Computational notebook: a 66-residue minibinder against a methyltransferase type 11 domain-containing protein

Target, methyltransferase type 11 domain-containing protein (possibly one domain of it): MLVTSRSYAEYEAMFDLKELPESVLDCSGGGSSFTAEAAARGVDAIAVDPAYELAPAELVDTVRRSLPAGNGIVDEHQGSFVWHWYGEPARRDEMRIDAADRFLQDVTTSPERYVPGSLPDLPFPDRRFELVLCSHLLFTWADTFDRVWHLAALRELVRVADSEVRIFPLVIQGAGESVPFLPDVLAELDGVTCEIRKVPYEFQVGADEMLVITRT
Binder, starting design: VTYEELLARKKKIAKEQDDGTFDTASLKELMQTLKDFKAFREANPGTAETAGLHRIAYLLVKHLPF

Structure prediction before any mutation:
């Protein structure tokens, strides 16, 4: 099992983040430093991921081993990736290493921020978090998880959100193909408005938009 | 494709992720295995095997580093 670490800077770009609200959930947070760095800013920040069931020593080992994962694939498939946001491979590597270090320090000192769980059934009460983030799970894997699963997952993200849900990216992994059922599942969400917004981040070619779901 | 074949492919992919041998061939095999998981779930709705494959797919994909 891999556990991927993304930096706060990557989250800022993927989700077009500015000032954080008082509470935030990182859904499928992995080994990302977002929750640690949001908490350092005084935010009530939680991450949820099934990987947080791992024993502490096993989680450390898995995160460390995951850092070089996929570098060879990126090198072999350069037509599938763009570098205008990262600039160079060395910058991406440095950001991921720093993120992993910050995550591992915070999960050790403040394990209560890191809750085991997975979509579509999150262990939180209704409206627990002002902002809910989910990256590289929904729509990215639309070839794996069908329309029914996506609707259930989106409803669960909205259930735990008090104000807003942001989801990135909105294209299928690989060539950046569109998700055929995306408009249909958005139309089935009650009590919300949905917006597709271009973001500063791009690495997988064509993955430069996020979904913003706002409670009405 | 049989349920046992899908479990064997999952076990191989998970081992490659764990021991650092996950490469381009591993990714191609993962993508095909996920398609075959979806096809199996669609042909066998509401079974215990179908629920197990859905959870396995979730664990294999959410941790990819891209």
């Amino acid at each position: 099992m891999l556990v991927t670490s993304r930096s706060y800077a990557e989250y800022e770009a993927m989700f077009d983040l500015k000032e954080l609200p008082e509470s935030v959930l990182d859904c499928s947070g992995g080994g990302s430093s977002f929750t640690a760095e949001a908490a350092a800013r005084g935010v009530d920040a939680i991450a949820v991921d099934p990987a947080y069931e791992l024993a502490p020593a096993e989680l450390v080992d898995t995160v460390r081993r995951s850092l070089p994962a996929g570098n060879g694939i990126v090198d072999e498939h350069q037509g599938s990736f763009v570098w205008h946001w990262y600039g160079e491979p060395a910058r991406r590597d440095e950001m991921r290493i720093d993120a992993a270090d910050r995550f591992l320090q915070d999960v050790t000192t403040s394990p209560e921020r890191y809750v085991p769980g997975s979509l579509p059934d999150l262990p939180f009460p209704d409206r627990r978090f002002e902002l809910v983030l989910c990256s590289h799970l929904l729509f990215t894997w639309a070839d794996t998880f069908d329309r029914v699963w996506h609707l259930a997952a989106l409803r669960e993200l909205v259930r735990v959100a008090d104000s807003e849900v942001r989801i990135f990216p909105l294209v299928i992994q690989g060539a950046g193909e569109s998700v055929p059922f995306l408009p249909d599942v958005l139309a089935e969400l009650d009590g919300v408005t949905c917006e597709i917004r271009k973001v500063p981040y791009e690495f997988q070619v064509g993955a430069d938009e996020m979904l913003v779901i706002t409670r009405t | 494709v049989t349920y046992e074949e899908l479990l064997a492919r999952k076990k191989k992919i998970a081992k490659e992720q764990d021991d650092g041998t996950f490469d381009t061939a591993s990714l191609k095999e993962l993508m095909q295995t996920l398609k075959d998981f979806k096809a199996f779930r669609e042909a066998n709705p509401g079974t215990a095997e179908t629920a197990g494959l859905h959870r396995i797919a979730y664990l294999l994909v959410k941790h990819l580093p891209f």

The site combines the target's N-terminal loop (Met1 to Arg6), a helical stretch from Arg65 to His77, and a largely aromatic patch around Trp141, Phe145 and Trp149. Asp49 and Pro50 lie between the binder's third helix and its C-terminal tail. In the starting design, binder Tyr58 sits among Pro50, Leu119, Leu137, Phe145 and Trp149, while binder Phe66 reaches Gly70, Ile73 and Phe81. Both the complexes and the binding effects are computed, the effects by scoring modelled interfaces; nothing here is measured. Each variant is compared with the reference, the best design so far, which at first is the starting design.

1. Variant 1 carries Phe22Leu/Leu34Asp. In the reference, Phe22 lies in a loop against target Ile73, and Leu34, on helix 2, rests on target Trp141. The variant ranks worse, and the reference stays. The model finds no dependable placement for it, so new contacts cannot be read. A likely factor is the charge that Asp34 would bring to an aromatic surface, though the swap at 22 may share the blame.

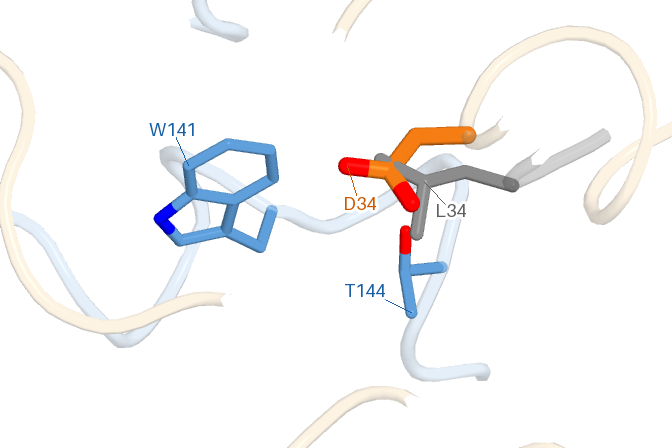
Close-up of Leu34Asp near target Trp141 and Thr144, with the old side chain gray, the new one orange and target residues blue. In every panel, a dashed line is a polar contact in that particular model; only those that persist from model to model count as bonds in the text.

2. Next comes Met31Leu/Leu64Thr. Met31, on helix 2, touches target Trp141 and Gln173. Leu64, in the C-terminal tail, also meets Trp141, and its backbone hydrogen-bonds to target Thr4. This variant is predicted to bind more weakly than the reference, which is kept. Its pose is too uncertain to show what replaces those contacts. Thr64 is smaller and more polar than leucine, so it probably covers Trp141 less well; the share of each swap is unknown.

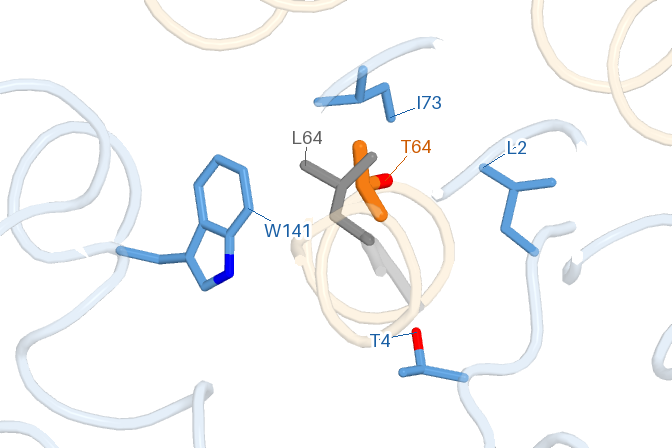
Close-up of Leu64Thr, with target Leu2, Thr4, Ile73 and Trp141 drawn.

3. Ala57Val/Phe66Leu changes helix 3 and the last residue of the chain. Ala57 sits against target Phe145. Phe66 makes backbone hydrogen bonds to target Arg6 and His136, and its ring meets Gly70, Ile73, Val74 and Phe81. The pair ranks worse and is not carried forward. No trustworthy interface emerges. Leucine is still nonpolar but lacks the aromatic ring, which may matter beside Phe81.

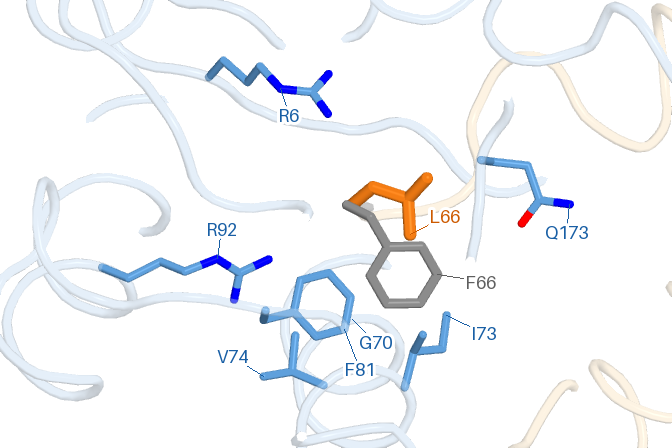
Close-up of Phe66Leu, with target Arg6, Gly70, Ile73, Val74, Phe81, Arg92 and Gln173 drawn.

4. In Leu27Met/Tyr58Lys, the first swap is at a helix 2 residue that touches target Ile73. The second replaces Tyr58, which contacts Pro50, Ser118, Leu119, Leu137, Phe145 and Trp149 and whose side chain hydrogen-bonds to the backbone of Leu119. The outcome is a worse rank, so the reference is unchanged. The modelled placement is unreliable. Lysine puts a charge where an aromatic ring had mostly nonpolar neighbours, which is the likelier problem, although Leu27Met is not tested alone.

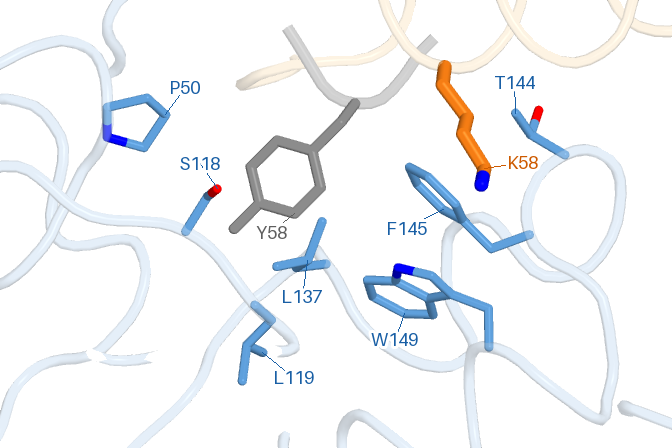
Close-up of Tyr58Lys, with target Pro50, Ser118, Leu119, Leu137, Thr144, Phe145 and Trp149 drawn.

5. Leu34Gln/Phe66Tyr returns to two positions already tried. Leu34 still rests on Trp141, and Phe66 still fills the area around Gly70, Ile73, Val74 and Phe81. Predicted binding is weaker than the reference's, and the swaps are dropped. Again no settled pose is available. Gln34 is uncharged but polar, and Tyr66 adds a hydroxyl to a mostly nonpolar setting; either could contribute.

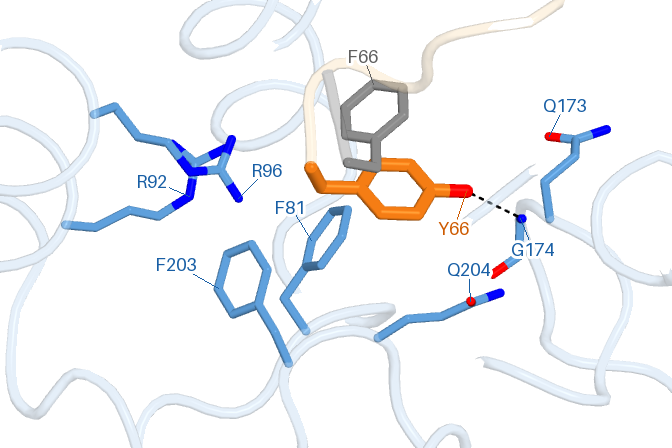
Close-up of Phe66Tyr, with target Phe81, Arg92, Arg96, Gln173, Gly174, Phe203 and Gln204 drawn.

6. Ala57Val/His63Asn pairs the helix 3 residue beside Phe145 with a tail residue. His63 lies against target Val3, and its backbone hydrogen-bonds to Thr4. This variant ranks worse than the reference, which stays in place. With no dependable model of the complex, the result cannot be assigned to either swap.

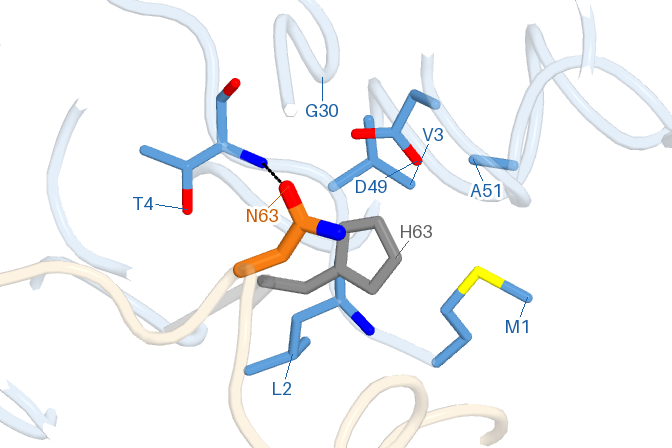
Close-up of His63Asn, with target Met1, Leu2, Val3, Thr4, Gly30, Asp49 and Ala51 drawn.

7. Asp23Ser/Arg41Asn removes two charges. Asp23 has only a marginal contact with target Ile73, whereas the side chain of Arg41 hydrogen-bonds to the backbone of target Thr144. The result is a worse rank, and neither swap is kept. The new contacts are unresolved. Asn41 is shorter than arginine and may not reach Thr144.

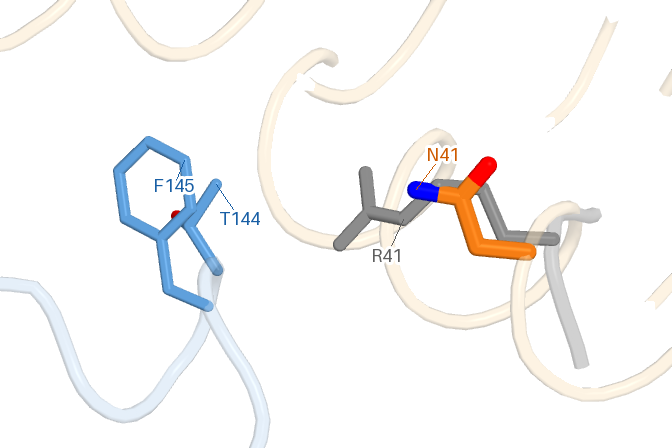
Close-up of Arg41Asn, with target Thr144 and Phe145 drawn.

8. Ala14Trp/His63Asn combines the asparagine from variant 6 with a new partner. Ala14, on helix 1, only grazes target Met1; His63 has the contacts with Val3 and Thr4 described above. This variant is predicted to bind far more tightly and becomes the reference. Trp14 now lies against Met1. Asn63 keeps its backbone hydrogen bond to Thr4, touches that residue, and hydrogen-bonds to Asp49. Both gains are plausible contributors, since a larger side chain covers more of Met1 and a neutral amide can pair with an acid. The two are not separated.

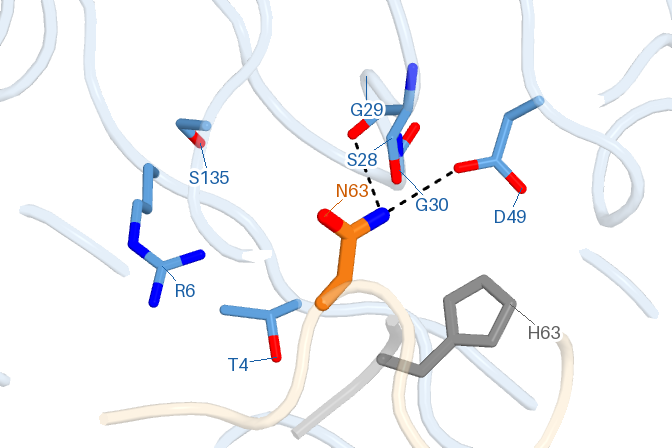
Close-up of His63Asn, with target Thr4, Arg6, Ser28, Gly29, Gly30, Asp49 and Ser135 drawn.

9. Arg41Asn/Leu59Val is built on the new reference. Arg41 holds the backbone of Thr144, and Leu59, on helix 3, sits against target Pro50. The variant ranks far worse and is set aside. Asn41 has no lasting target contact, while Val59 touches both Met1 and Pro50. Elsewhere, Asn63 loses its hydrogen bond to Asp49, and Tyr58 gains one to Ser28. The missing Arg41 contact is a reasonable suspect, as asparagine is shorter and uncharged.

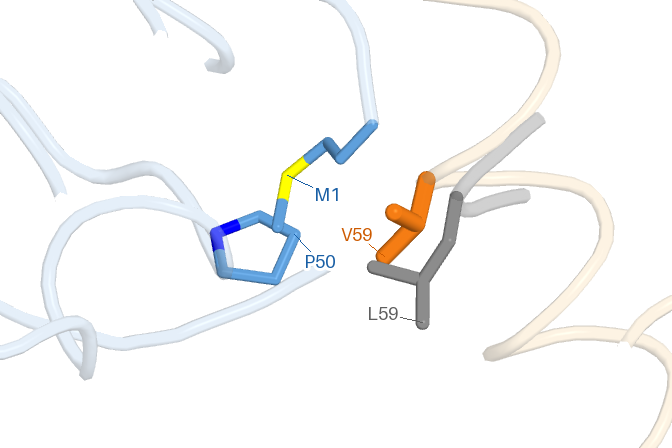
Close-up of Leu59Val, with target Met1 and Pro50 drawn.

10. Asn63Lys/Pro65Ala alters the tail. Asn63 bonds to Thr4 and Asp49; Pro65 makes backbone hydrogen bonds to target Arg92 and Arg96. Predicted binding is far weaker, so the reference holds. The model gives no reliable pose. Lysine might be expected to suit acidic Asp49, but the contacts cannot show whether it gets there, or which swap does the harm.

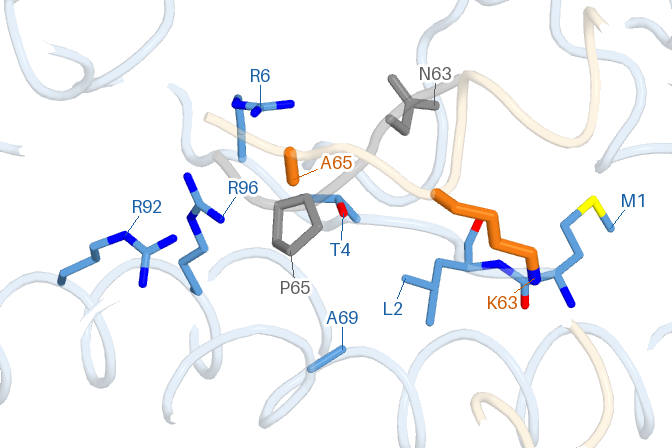
Close-up of Asn63Lys and Pro65Ala laid onto the earlier design's pose, with target Met1, Leu2, Thr4, Arg6, Ala69, Arg92 and Arg96 drawn.

11. Trp14Ala/His54Phe restores the original alanine on helix 1 and changes helix 3. Trp14 lies against Met1, and His54 against target Phe145 and Trp149. The variant ranks far worse; the reference remains. Its interface is not resolved. Phe54 is aromatic but cannot hydrogen-bond through its side chain as histidine can, which may count against it. The loss of Trp14 is an equally open explanation here.

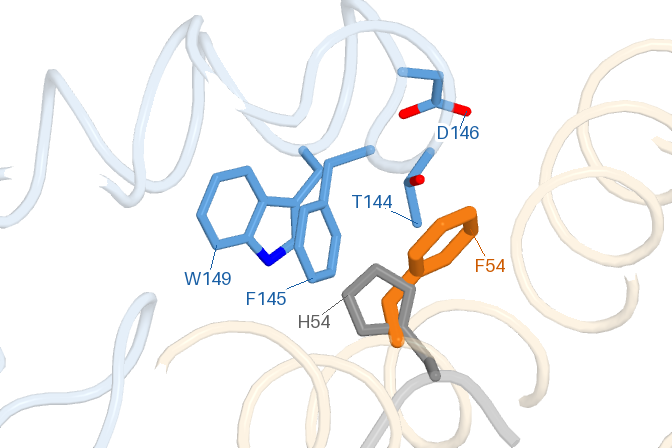
Close-up of His54Phe, with target Thr144, Phe145, Asp146 and Trp149 drawn.

12. Lys10Gln/Lys62Val removes two positive charges. Lys10, on helix 1, has no steady target contact. Lys62 touches Asp49 and Pro50 and forms a salt bridge with Asp49. This variant ranks far better and is the new reference. Gln10 still contacts nothing on the target, while Val62 now meets Ser28 and Leu137. Asp18 also gains a salt bridge with target Arg65. Valine's nonpolar side chain suits Leu137, which may help, although the contacts do not fully explain so large a gain after a salt bridge is lost.

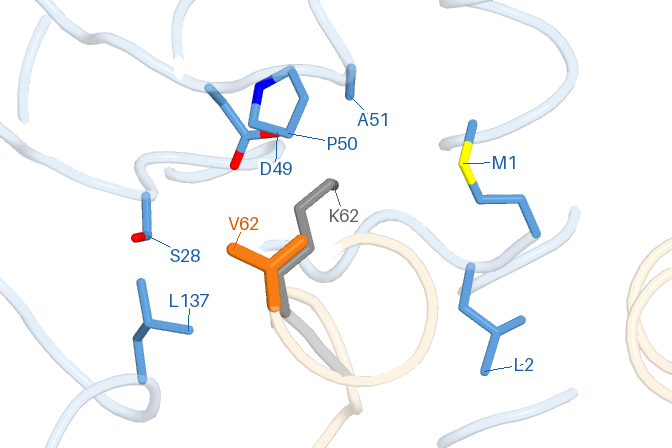
Close-up of Lys62Val, with target Met1, Leu2, Ser28, Asp49, Pro50, Ala51 and Leu137 drawn.

13. Trp14Ala/Ala48Glu/Gly52Thr makes three swaps at once. In this reference Trp14 merely skims Met1, and helix 3 residues Ala48 and Gly52 have no steady target contact. The variant is predicted to bind more tightly and becomes the reference. Ala14 makes a similarly faint contact, and Glu48 and Thr52 touch nothing on the target. Arg41, though, gains a salt bridge with Asp146, and Phe37 meets Thr144, while Asp18 loses its salt bridge with Arg65. The opposite charges of Arg41 and Asp146 may account for part of the gain; how the swaps lead to it is unclear.

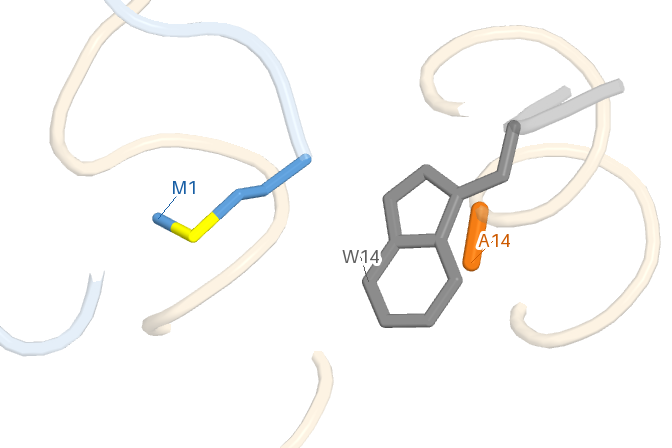
Close-up of Trp14Ala, with target Met1 drawn.

14. Gly20Tyr/Tyr58Arg changes a loop residue that scarcely meets target Arg65, along with the central tyrosine of helix 3. Tyr58 touches Pro50, Ser118, Leu119, Leu137 and Trp149 and bonds to the backbone of Leu119. The variant ranks far worse, and the reference is retained. Tyr20 now lies against Arg65, but Arg58 contacts only Ser118 and Phe145. As with lysine in variant 4, a charged chain appears a poor substitute for the tyrosine ring.

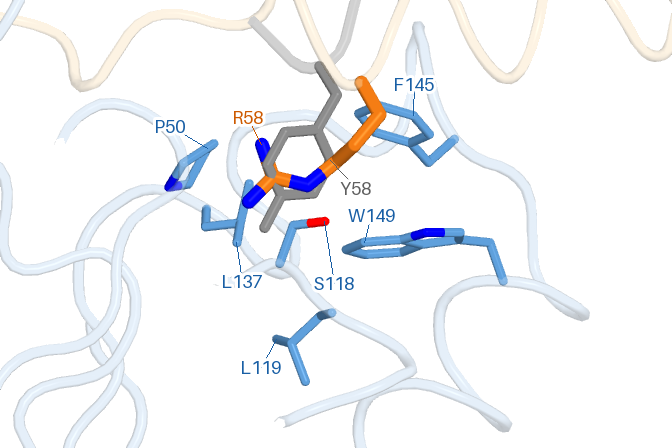
Close-up of Tyr58Arg, with target Pro50, Ser118, Leu119, Leu137, Phe145 and Trp149 drawn.

15. Phe22Tyr/Asn63Gln keeps both residues close to their original character. Phe22 sits against target Leu2 and Ile73; Asn63 touches Val3 and bonds to Thr4 and Asp49. Predicted binding is far weaker, and the swaps are discarded. Tyr22 meets Leu2 and Ala69 but no longer Ile73. Gln63 keeps the Asp49 bond and adds a side-chain bond to the backbone of Thr4, yet loses Val3. The added hydroxyl on residue 22 may fit poorly beside nonpolar neighbours.

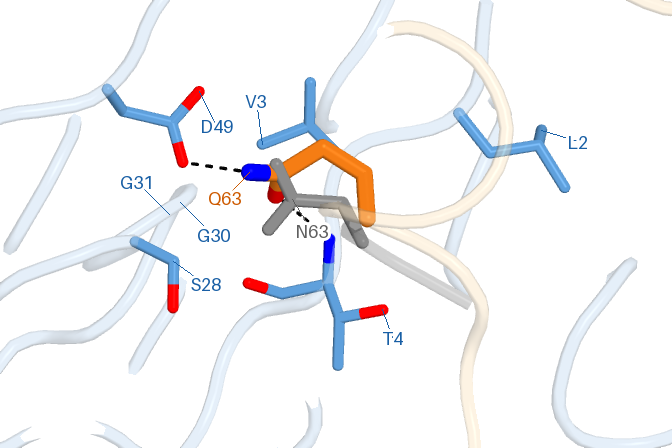
Close-up of Asn63Gln, with target Leu2, Val3, Thr4, Ser28, Gly30, Gly31 and Asp49 drawn.

16. Gly20Asp/Phe22Ile works on the same loop. Gly20 scarcely meets Arg65, and Phe22 contacts Leu2 and Ile73. The variant ranks far worse than the reference, which stands. Asp20 adds only faint contact with Arg65 and Pro68, and Ile22 keeps both of phenylalanine's partners. Gln17 loses its hydrogen bond to the backbone of Leu2, and Phe37 its contact with Thr144. These changes do not clearly explain so large a drop.

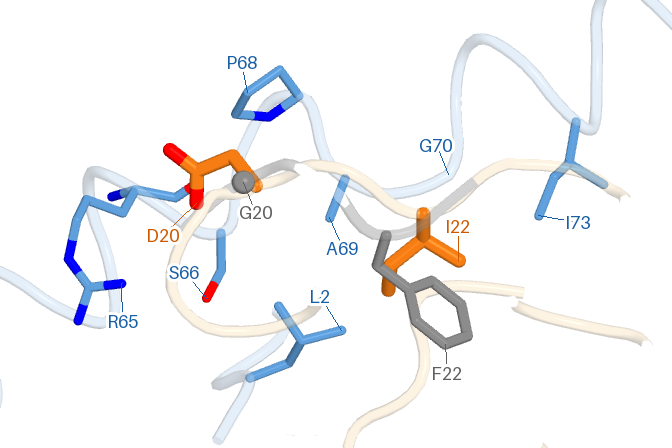
Close-up of Phe22Ile and Gly20Asp, the old binder laid onto the new pose, with target Leu2, Arg65, Ser66, Pro68, Ala69, Gly70 and Ile73 drawn.

17. Arg41Ala/Ala57Met trims one side chain and enlarges another. Arg41 hydrogen-bonds to the backbone of Thr144 and forms a salt bridge with Asp146; Ala57 rests on Phe145. The variant ranks worse, leaving the reference unchanged. Ala41 has no steady target contact, while Met57 still touches Phe145. His54 also loses a hydrogen bond to Trp149. Alanine cannot pair with Asp146, a probable part of the cost, though Met57 is not cleared.

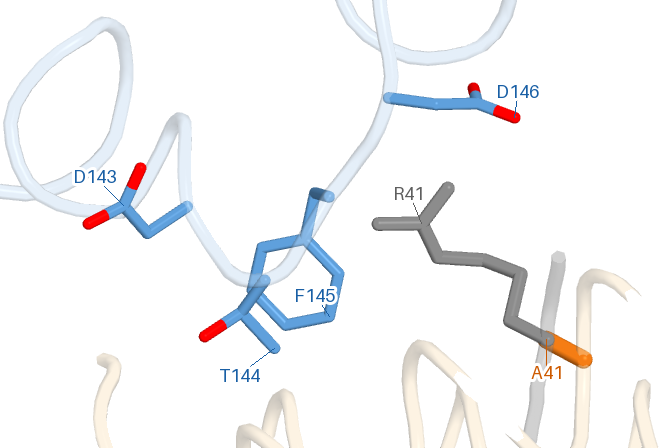
Close-up of Arg41Ala, with target Asp143, Thr144, Phe145 and Asp146 drawn.

The reference after the last variant is the design from variant 13, which is the overall best. It differs from the start by Lys10Gln, Ala48Glu, Gly52Thr, Lys62Val and His63Asn, and it is predicted to bind far more tightly.

Binder, final design: VTYEELLARQKKIAKEQDDGTFDTASLKELMQTLKDFKAFREANPGTEETATLHRIAYLLVVNLPF

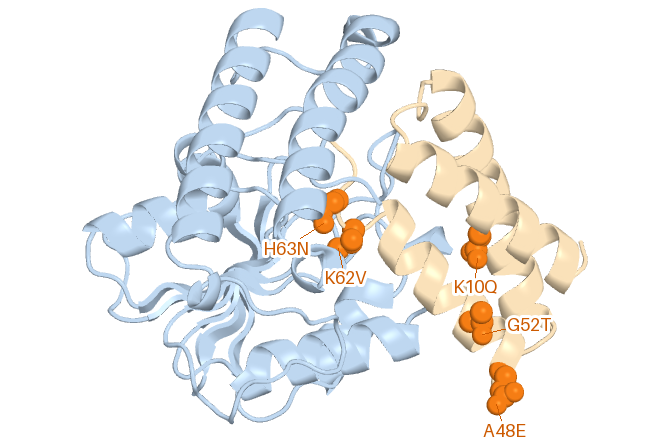
The whole final complex, with the target pale blue, the binder pale orange and the side chains that differ from the start as orange spheres.

What the predictions favor for this target is a mostly nonpolar, partly aromatic binder face with a few well-placed polar contacts. Tyr58 carries the centre: lysine and arginine there both appear in weaker variants. Phe66 and Phe22 cover the Ile73 side, and every replacement tried (leucine or tyrosine at 66; leucine, tyrosine or isoleucine at 22) ranks worse, always with a partner swap. Leu34 should stay nonpolar against Trp141, since aspartate and glutamine both coincide with weaker predictions.

Arg41 is best left as a long, positively charged side chain near Thr144 and Asp146; asparagine, tried twice, and alanine all accompany losses. At 63, asparagine serves well in the best designs, but lysine and glutamine do not, so reaching Asp49 is not enough by itself. Valine at 62 looks better than lysine, with the caveat that Lys10Gln came with it. Ala57 is safest kept small, as valine and methionine appear only in weaker variants. Tryptophan at 14 is not essential, because the best design has alanine there.

The main things to avoid are charge in place of Tyr58 or Leu34, and loss of the Arg41 charge. Met31, His54, Leu59, Leu64 and Pro65 also touch the target, but each was changed only once and with a partner, so the case for keeping them is more tentative.